Client: Which residue stands out at this site?

Consultant: An isoleucine on a target helix, met by a cluster of heavy-chain side chains. The target is an RCK N-terminal domain-containing protein from Actinomycetes, possibly a single domain of it. All structures and outcomes here come from computation, and real binding may differ.

Client: The target sequence is: MSGLTVVVGYGNAALDVLRHLPLCDDVVVLDQDPIALTGAIANGARVVRGDGRDLCELRHAGVQFAGKVVVAVPDDQDGMQITLAARSLNRSAVVVAAVREPANQDLFARLGADEVFVHRCAKEQLP

The starting antibody Fv, our initial reference, is: VH: EVQLVESGGGLVQPGGSLRLSCAASGFTFSDSDMHWVRQAPGKGLEWVASILIALGIISYADSVKGRFTISADTSKNTAYLQMNSLRAEDTAVYYCARVQEYEDRDGFLTLAILYWGQGTLVTVSS VL: DIQMTQSPSSLSASVGDRVTITCRASQSVYDYLAWYQQKPGKAPKLLIYSATKLQSGVPSRFSGSRSGTDFTLTISSLQPEDFATYYCQQMKGKPTFGQGTKVEIK

Here is the predicted structure of the unmutated complex.
Amino acid sequence: MSGLTVVVGYGNAALDVLRHLPLCDDVVVLDQDPIALTGAIANGARVVRGDGRDLCELRHAGVQFAGKVVVAVPDDQDGMQITLAARSLNRSAVVVAAVREPANQDLFARLGADEVFVHRCAKEQLP
Amino acid sequence: EVQLVESGGGLVQPGGSLRLSCAASGFTFSDSDMHWVRQAPGKGLEWVASILIALGIISYADSVKGRFTISADTSKNTAYLQMNSLRAEDTAVYYCARVQEYEDRDGFLTLAILYWGQGTLVTVSS
Amino acid sequence: DIQMTQSPSSLSASVGDRVTITCRASQSVYDYLAWYQQKPGKAPKLLIYSATKLQSGVPSRFSGSRSGTDFTLTISSLQPEDFATYYCQQMKGKPTFGQGTKVEIK
Repeated sequence: MSGLTVVVGYGNAALDVLRHLPLCDDVVVLDQDPIALTGAIANGARVVRGDGRDLCELRHAGVQFAGKVVVAVPDDQDGMQITLAARSLNRSAVVVAAVREPANQDLFARLGADEVFVHRCAKEQLP
Repeated sequence: EVQLVESGGGLVQPGGSLRLSCAASGFTFSDSDMHWVRQAPGKGLEWVASILIALGIISYADSVKGRFTISADTSKNTAYLQMNSLRAEDTAVYYCARVQEYEDRDGFLTLAILYWGQGTLVTVSS
Repeated sequence: DIQMTQSPSSLSASVGDRVTITCRASQSVYDYLAWYQQKPGKAPKLLIYSATKLQSGVPSRFSGSRSGTDFTLTISSLQPEDFATYYCQQMKGKPTFGQGTKVEIK
């Protein structure tokens, strides 16, 4: 059982997911925005700048070793692509997806998300 | 040529208030992670507060939480530290600081404070 | 909060000496550690970032190393301008500083 959580897309949705269960282990945040990554460091995460749609970037963040992967990007099309990519790299991780449009919930599940929740707050960046 | 210039320090009675300013130039202020760090006479450095301006993420040291407020005004490129309910132990030189991001070849990011102001002295004494 | 235990508090050394300063973190901070130099009446100056990386413009006699939660700043051959106080700082979560090490001329 890996003690690694990889978060793809950092913002309010990611924080809502992370708040629910203990992060006594390592967290790696993957995001393209260095400002979001600075915020993640302030919350104690290790951070990698990269595009979560890219399998190489997901491997770099350690998705293949993760016990949990949180997909929390603001664009559901990107989120679905990332969910599929994360599942292709790791068959056993718990994949949690923050979904913006409720109609996409079933598609995220079919693409490999184990847990799906709707997050309608549009901004990844606080407040 | 990055510049950070603190002002607003001075002598104040216990229980009083003071507002420090940090005028910034030479970088994109609205994207910055700005910190206040203080140093009591003859003592070490102590982190006080930070604001990641673009995201509005604010943090405080436990010793000042509830008494100090950090803020930023992007129209003036200025960060502020409002200090209320001042105590003798708040006596220090207060530095304004800007964090620099460092990225390695694998995309891993780290932070360090690269830019410091000259400091402004706050003395809390009856 | 993460505590940084810095040692020694002070040391006396001669020009040319090898000087070693140590910081220990109370929990893992990864490589989120920086070293600063401070001279009296001046703001701190960044020496080392990412635990081991030399900041631009800093002489190569300065180096940083890491073993787990133990971090070391080394000055390979002390110069007259190196008499100062040195601080480590971790940047994981709320930043915290070590208490400082004053390096004095013998």

Numbering runs sequentially along each chain. Heavy-chain L111 rests against target T38 and I41. Is L111A predicted to bind more strongly, more weakly or the same?

Consultant: Much more weakly, and no reliable bound arrangement emerges. Alanine probably falls short of the helix surface that leucine covers.

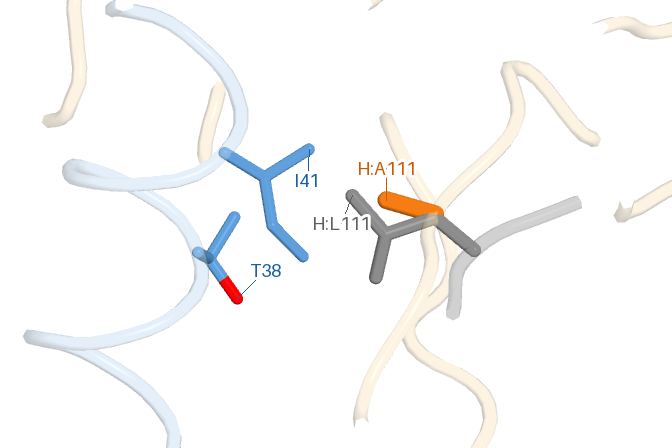
Heavy-chain L111A beside target T38 and I41, with the old side chain gray, the new one orange and target residues blue. These views use one predicted model apiece and draw its polar contacts as dashes; the text counts only contacts that most of the models share.

Client: Light-chain G93 forms a backbone hydrogen bond with target I41. Is G93L predicted to bind worse than the reference?

Consultant: Yes, far worse, with no dependable placement. Such a close backbone approach may need glycine's small size or flexibility.

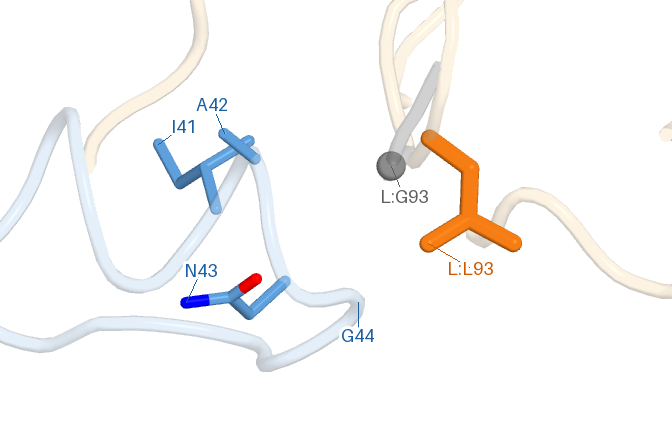
Light-chain G93L near target I41, A42, N43 and G44.

Client: Heavy-chain L55 touches target I35, the isoleucine you mention. Light-chain Y32 touches target I41 and R46 and hydrogen-bonds to the backbone of A45 and V47. Your verdict on heavy-chain L55V + light-chain Y32W: tighter, looser or the same?

Consultant: Far looser in the prediction, and the complex is uncertain. Valine shortens the reach, while tryptophan is bulkier and lacks tyrosine's hydroxyl. Either could be responsible.

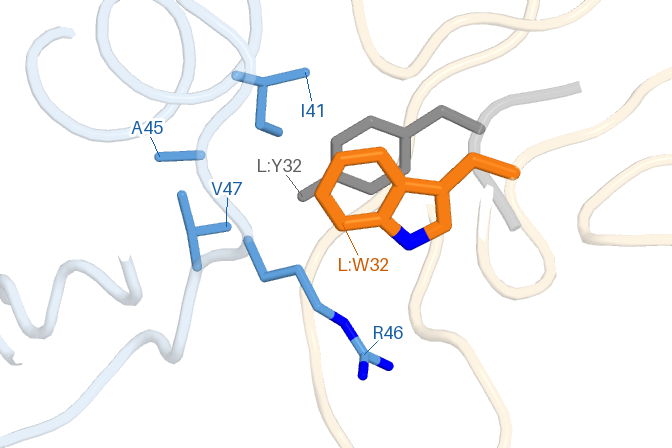
Light-chain Y32W with target I41, A45, R46 and V47.

Client: Heavy-chain L52 lies against target I35 and T38. Is L52T likely to harm binding?

Consultant: Yes, severely, by the prediction, which settles on no clear arrangement. Shorter, more polar threonine probably covers this patch poorly.

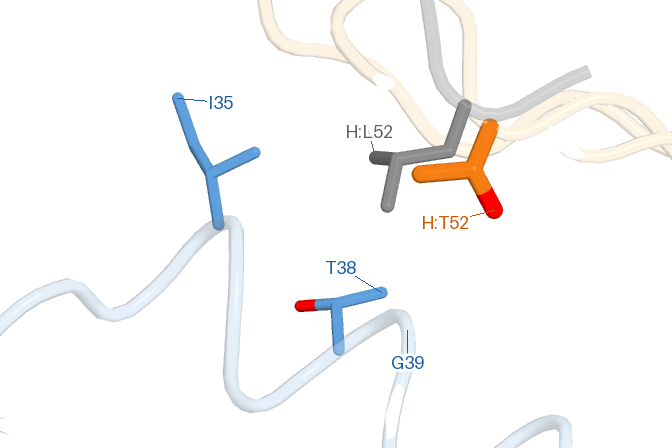
Heavy-chain L52T with target I35, T38 and G39.

Client: Heavy-chain D33 touches target T38, and heavy-chain F108 lies along target R46 and V48. After D33F + F108Y, is the binder expected to attach better?

Consultant: Yes, it is predicted to attach better, and this candidate becomes the reference. F33 reaches target A42 as well as T38, while Y108 keeps the same partners. A ring may suit those small helix residues better than a charge does, though the replacements arrive together.

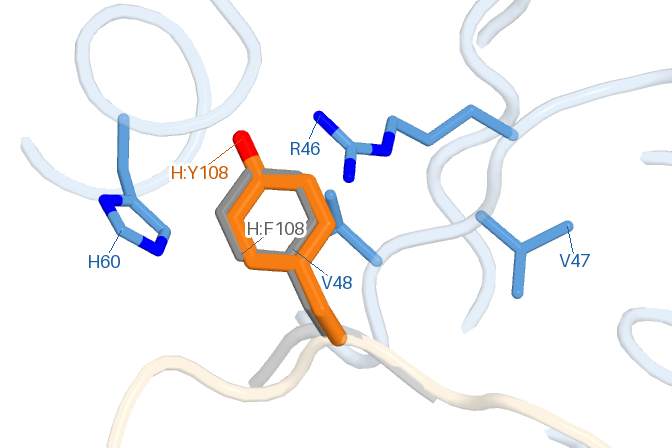
Heavy-chain F108Y with target R46, V47, V48 and H60.

Client: Back to heavy-chain L111, against target T38 and I41. Where does L111F fall: stronger, weaker or unchanged?

Consultant: A much weaker predicted binder, with no trustworthy fit. Since alanine also fares badly, this spot seems to need leucine's size and shape as well as its hydrophobicity.

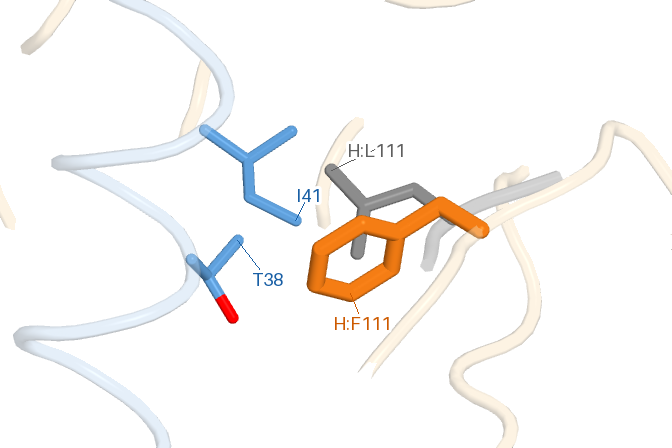
Heavy-chain L111F beside target T38 and I41.

Client: In this reference, heavy-chain L52 contacts target T38. Is L52V expected to bind worse?

Consultant: Yes, the prediction is worse. V52 meets target G39 instead. Heavy-chain A54 loses target I35, and heavy-chain L109 loses its backbone bond to target V47. The shorter side chain may shift how the binder sits.

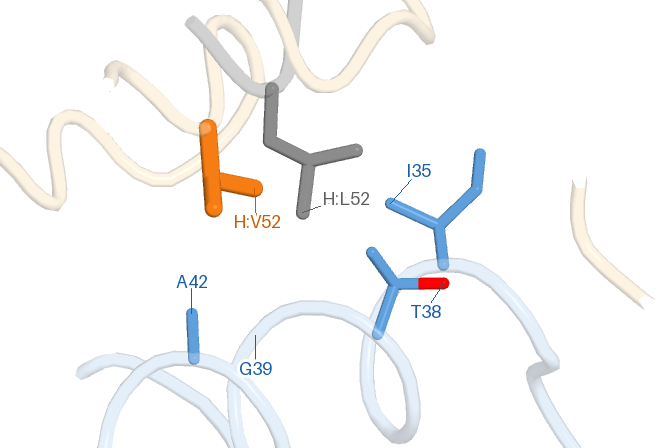
Heavy-chain L52V with target I35, T38, G39 and A42.

Client: Take that same L52 on target T38, plus heavy-chain D106, which touches target H60 and has a backbone hydrogen bond to it. Is L52K + D106L tighter, looser or the same?

Consultant: Predicted to be far looser. K52 only grazes T38, and L106 stays against H60 without the bond. Heavy-chain L109 gains target R49, but heavy-chain D31, F33 and I57 lose their contacts with target I35, T38 and G39, respectively. A charge at 52 may unsettle the helix contacts, but D106L could contribute too.

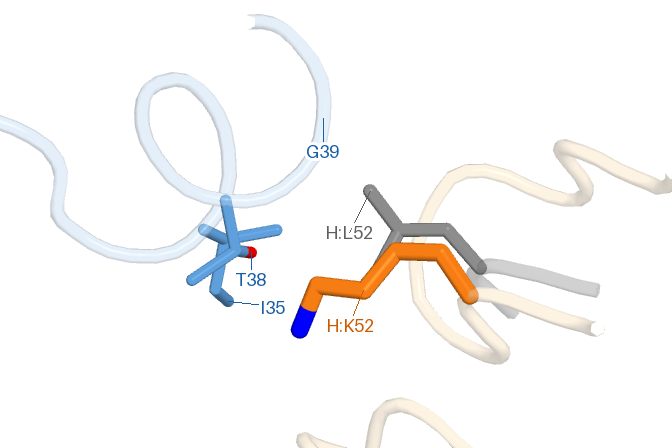
Heavy-chain L52K with target I35, T38 and G39.

Client: Heavy-chain I58 has no steady target contact, and heavy-chain Y108 touches target R46 and V48. Is I58T + Y108F likely to be harmful?

Consultant: No, it is predicted to be about neutral, so the reference stays. T58 makes no steady contact either, F108 keeps both partners, and heavy-chain I57 loses target G39. The hydroxyl at 108 seems dispensable, which hints that D33F matters more in the earlier pair.

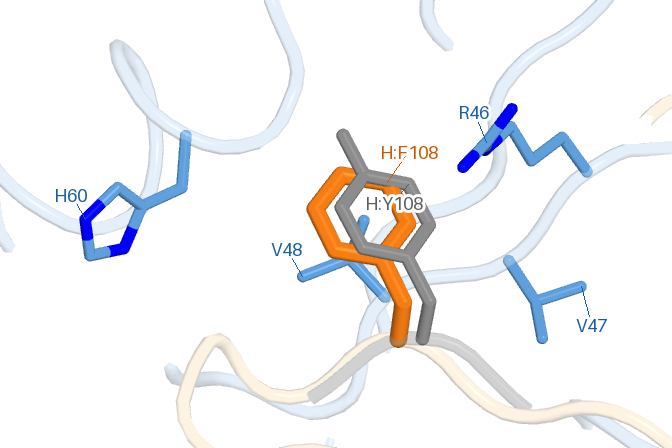
Heavy-chain Y108F with target R46, V47, V48 and H60.

Client: Heavy-chain G107 bonds backbone to backbone with target R49. Heavy-chain L109 does likewise with target V47 and touches L37 and V47. Does G107N + L109V attach better?

Consultant: Yes, it is expected to, and it becomes the reference. Both backbone bonds persist, N107 adds contact with R49, and V109 trades target L37 for I41. Light-chain Y30 loses a hydrogen bond to target D26. Valine favors extended backbones and may suit pairing with the target strand, but neither replacement can be credited alone.

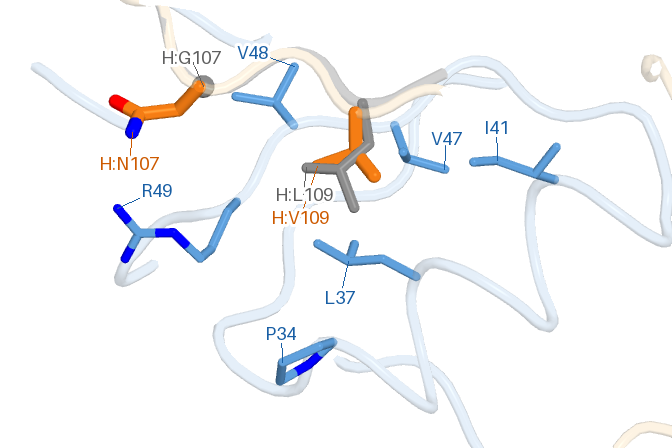
Heavy-chain G107N + L109V with target P34, L37, I41, V47, V48 and R49.

Client: Heavy-chain Y108 now touches target R46, V48 and H60, and light-chain G93 still bonds to target I41. How would you sort heavy-chain Y108M + light-chain G93L: stronger, weaker or unchanged?

Consultant: Much weaker in the prediction. M108 keeps R46 and V48 but loses H60. L93 gives up the backbone bond and meets target N43 and G44, while heavy-chain L52 loses target I35. G93L also fares badly alone, so it is the likelier cause, and methionine's effect remains unclear.

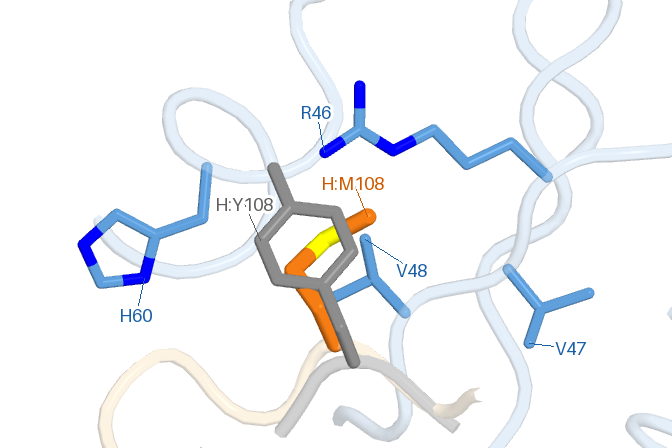
Heavy-chain Y108M with target R46, V47, V48 and H60.

Client: Heavy-chain F33 covers target T38 and A42. Is F33I predicted to bind worse than the reference?

Consultant: Yes, far worse, with no convincing complex. Hydrophobicity alone is apparently not enough. Isoleucine branches near the backbone, unlike phenylalanine or the original aspartate, and may fit awkwardly.

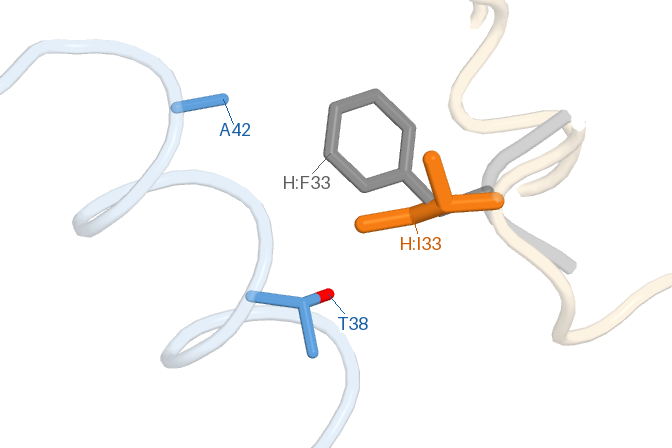
Heavy-chain F33I with target T38 and A42.

Client: Heavy-chain L52 touches target I35 and T38, and heavy-chain A54 touches I35. What is the verdict on L52W + A54G?

Consultant: Far looser predicted binding, and the placement is unreliable. Tryptophan may crowd the helix, while glycine removes a methyl group and makes the loop more flexible. Their effects cannot be separated.

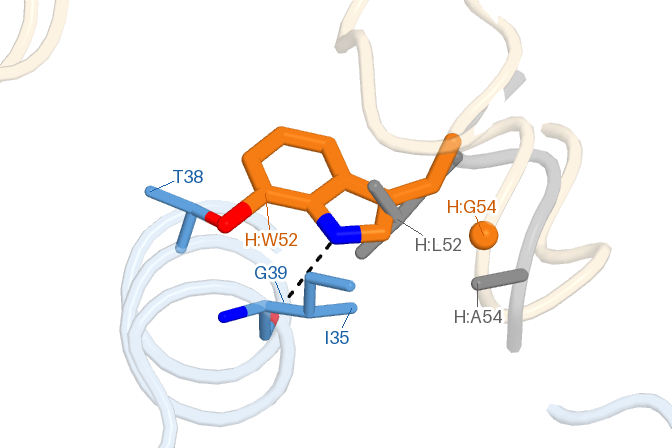
Heavy-chain L52W + A54G with target I35, T38 and G39.

Client: Heavy-chain E101 hydrogen-bonds to target T38 in this reference. Is E101Q likely to be harmful?

Consultant: No, it is predicted to be beneficial, and it is carried forward. Q101 keeps the T38 bond, touches target P34 and hydrogen-bonds to its backbone. Light-chain Y32 also gains contact with target A45. The likely reason is that glutamine's amide can donate a hydrogen bond to a backbone carbonyl, which charged glutamate cannot.

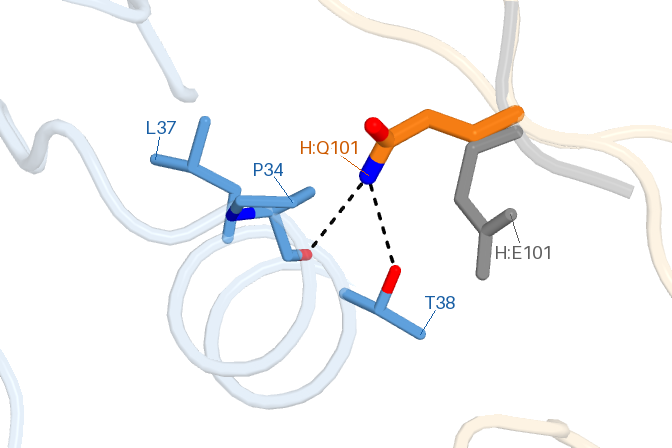
Heavy-chain E101Q with target P34, L37 and T38.

Client: Which candidate is best overall?

Consultant: That last one, carrying heavy-chain D33F + E101Q + G107N + F108Y + L109V and an unchanged light chain. It is predicted to bind far better than the start, with a confidently modelled interface.

Its sequence is: VH: EVQLVESGGGLVQPGGSLRLSCAASGFTFSDSFMHWVRQAPGKGLEWVASILIALGIISYADSVKGRFTISADTSKNTAYLQMNSLRAEDTAVYYCARVQQYEDRDNYVTLAILYWGQGTLVTVSS VL: DIQMTQSPSSLSASVGDRVTITCRASQSVYDYLAWYQQKPGKAPKLLIYSATKLQSGVPSRFSGSRSGTDFTLTISSLQPEDFATYYCQQMKGKPTFGQGTKVEIK

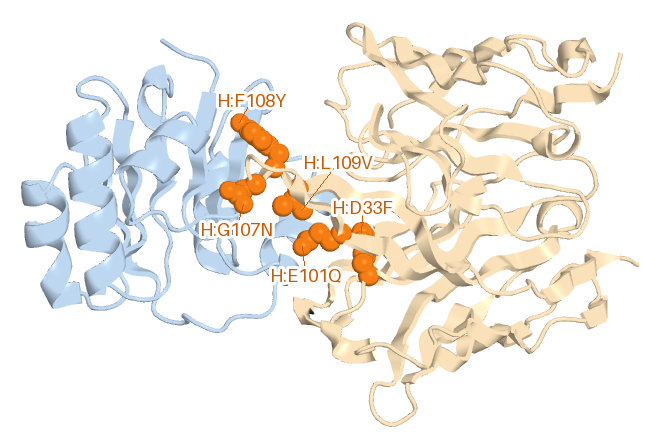
The final complex, with the target pale blue, the binder pale orange and side chains that differ from the start as orange spheres.

Client: So what does this target want from a binder?

Consultant: Along the target helix from P34 to A42, the predictions favor closely fitted nonpolar side chains: leucine at heavy-chain 52 and 111, and phenylalanine at heavy-chain 33. They also favor a neutral hydrogen-bond donor, glutamine, at heavy-chain 101.

Along the target strand, they favor backbone pairing from heavy-chain 107 and 109 to R49 and V47, with asparagine and valine together doing best. Either aromatic tried at heavy-chain 108 serves against target R46 and V48. The best design also keeps heavy-chain E103's salt bridge to target R49 and light-chain Y32's bonds to the target backbone, though neither is tested alone.

The predictions argue against shrinking or enlarging heavy-chain L111, shortening heavy-chain L52, putting isoleucine at heavy-chain 33, or adding bulk at light-chain G93, where glycine bonds to target I41.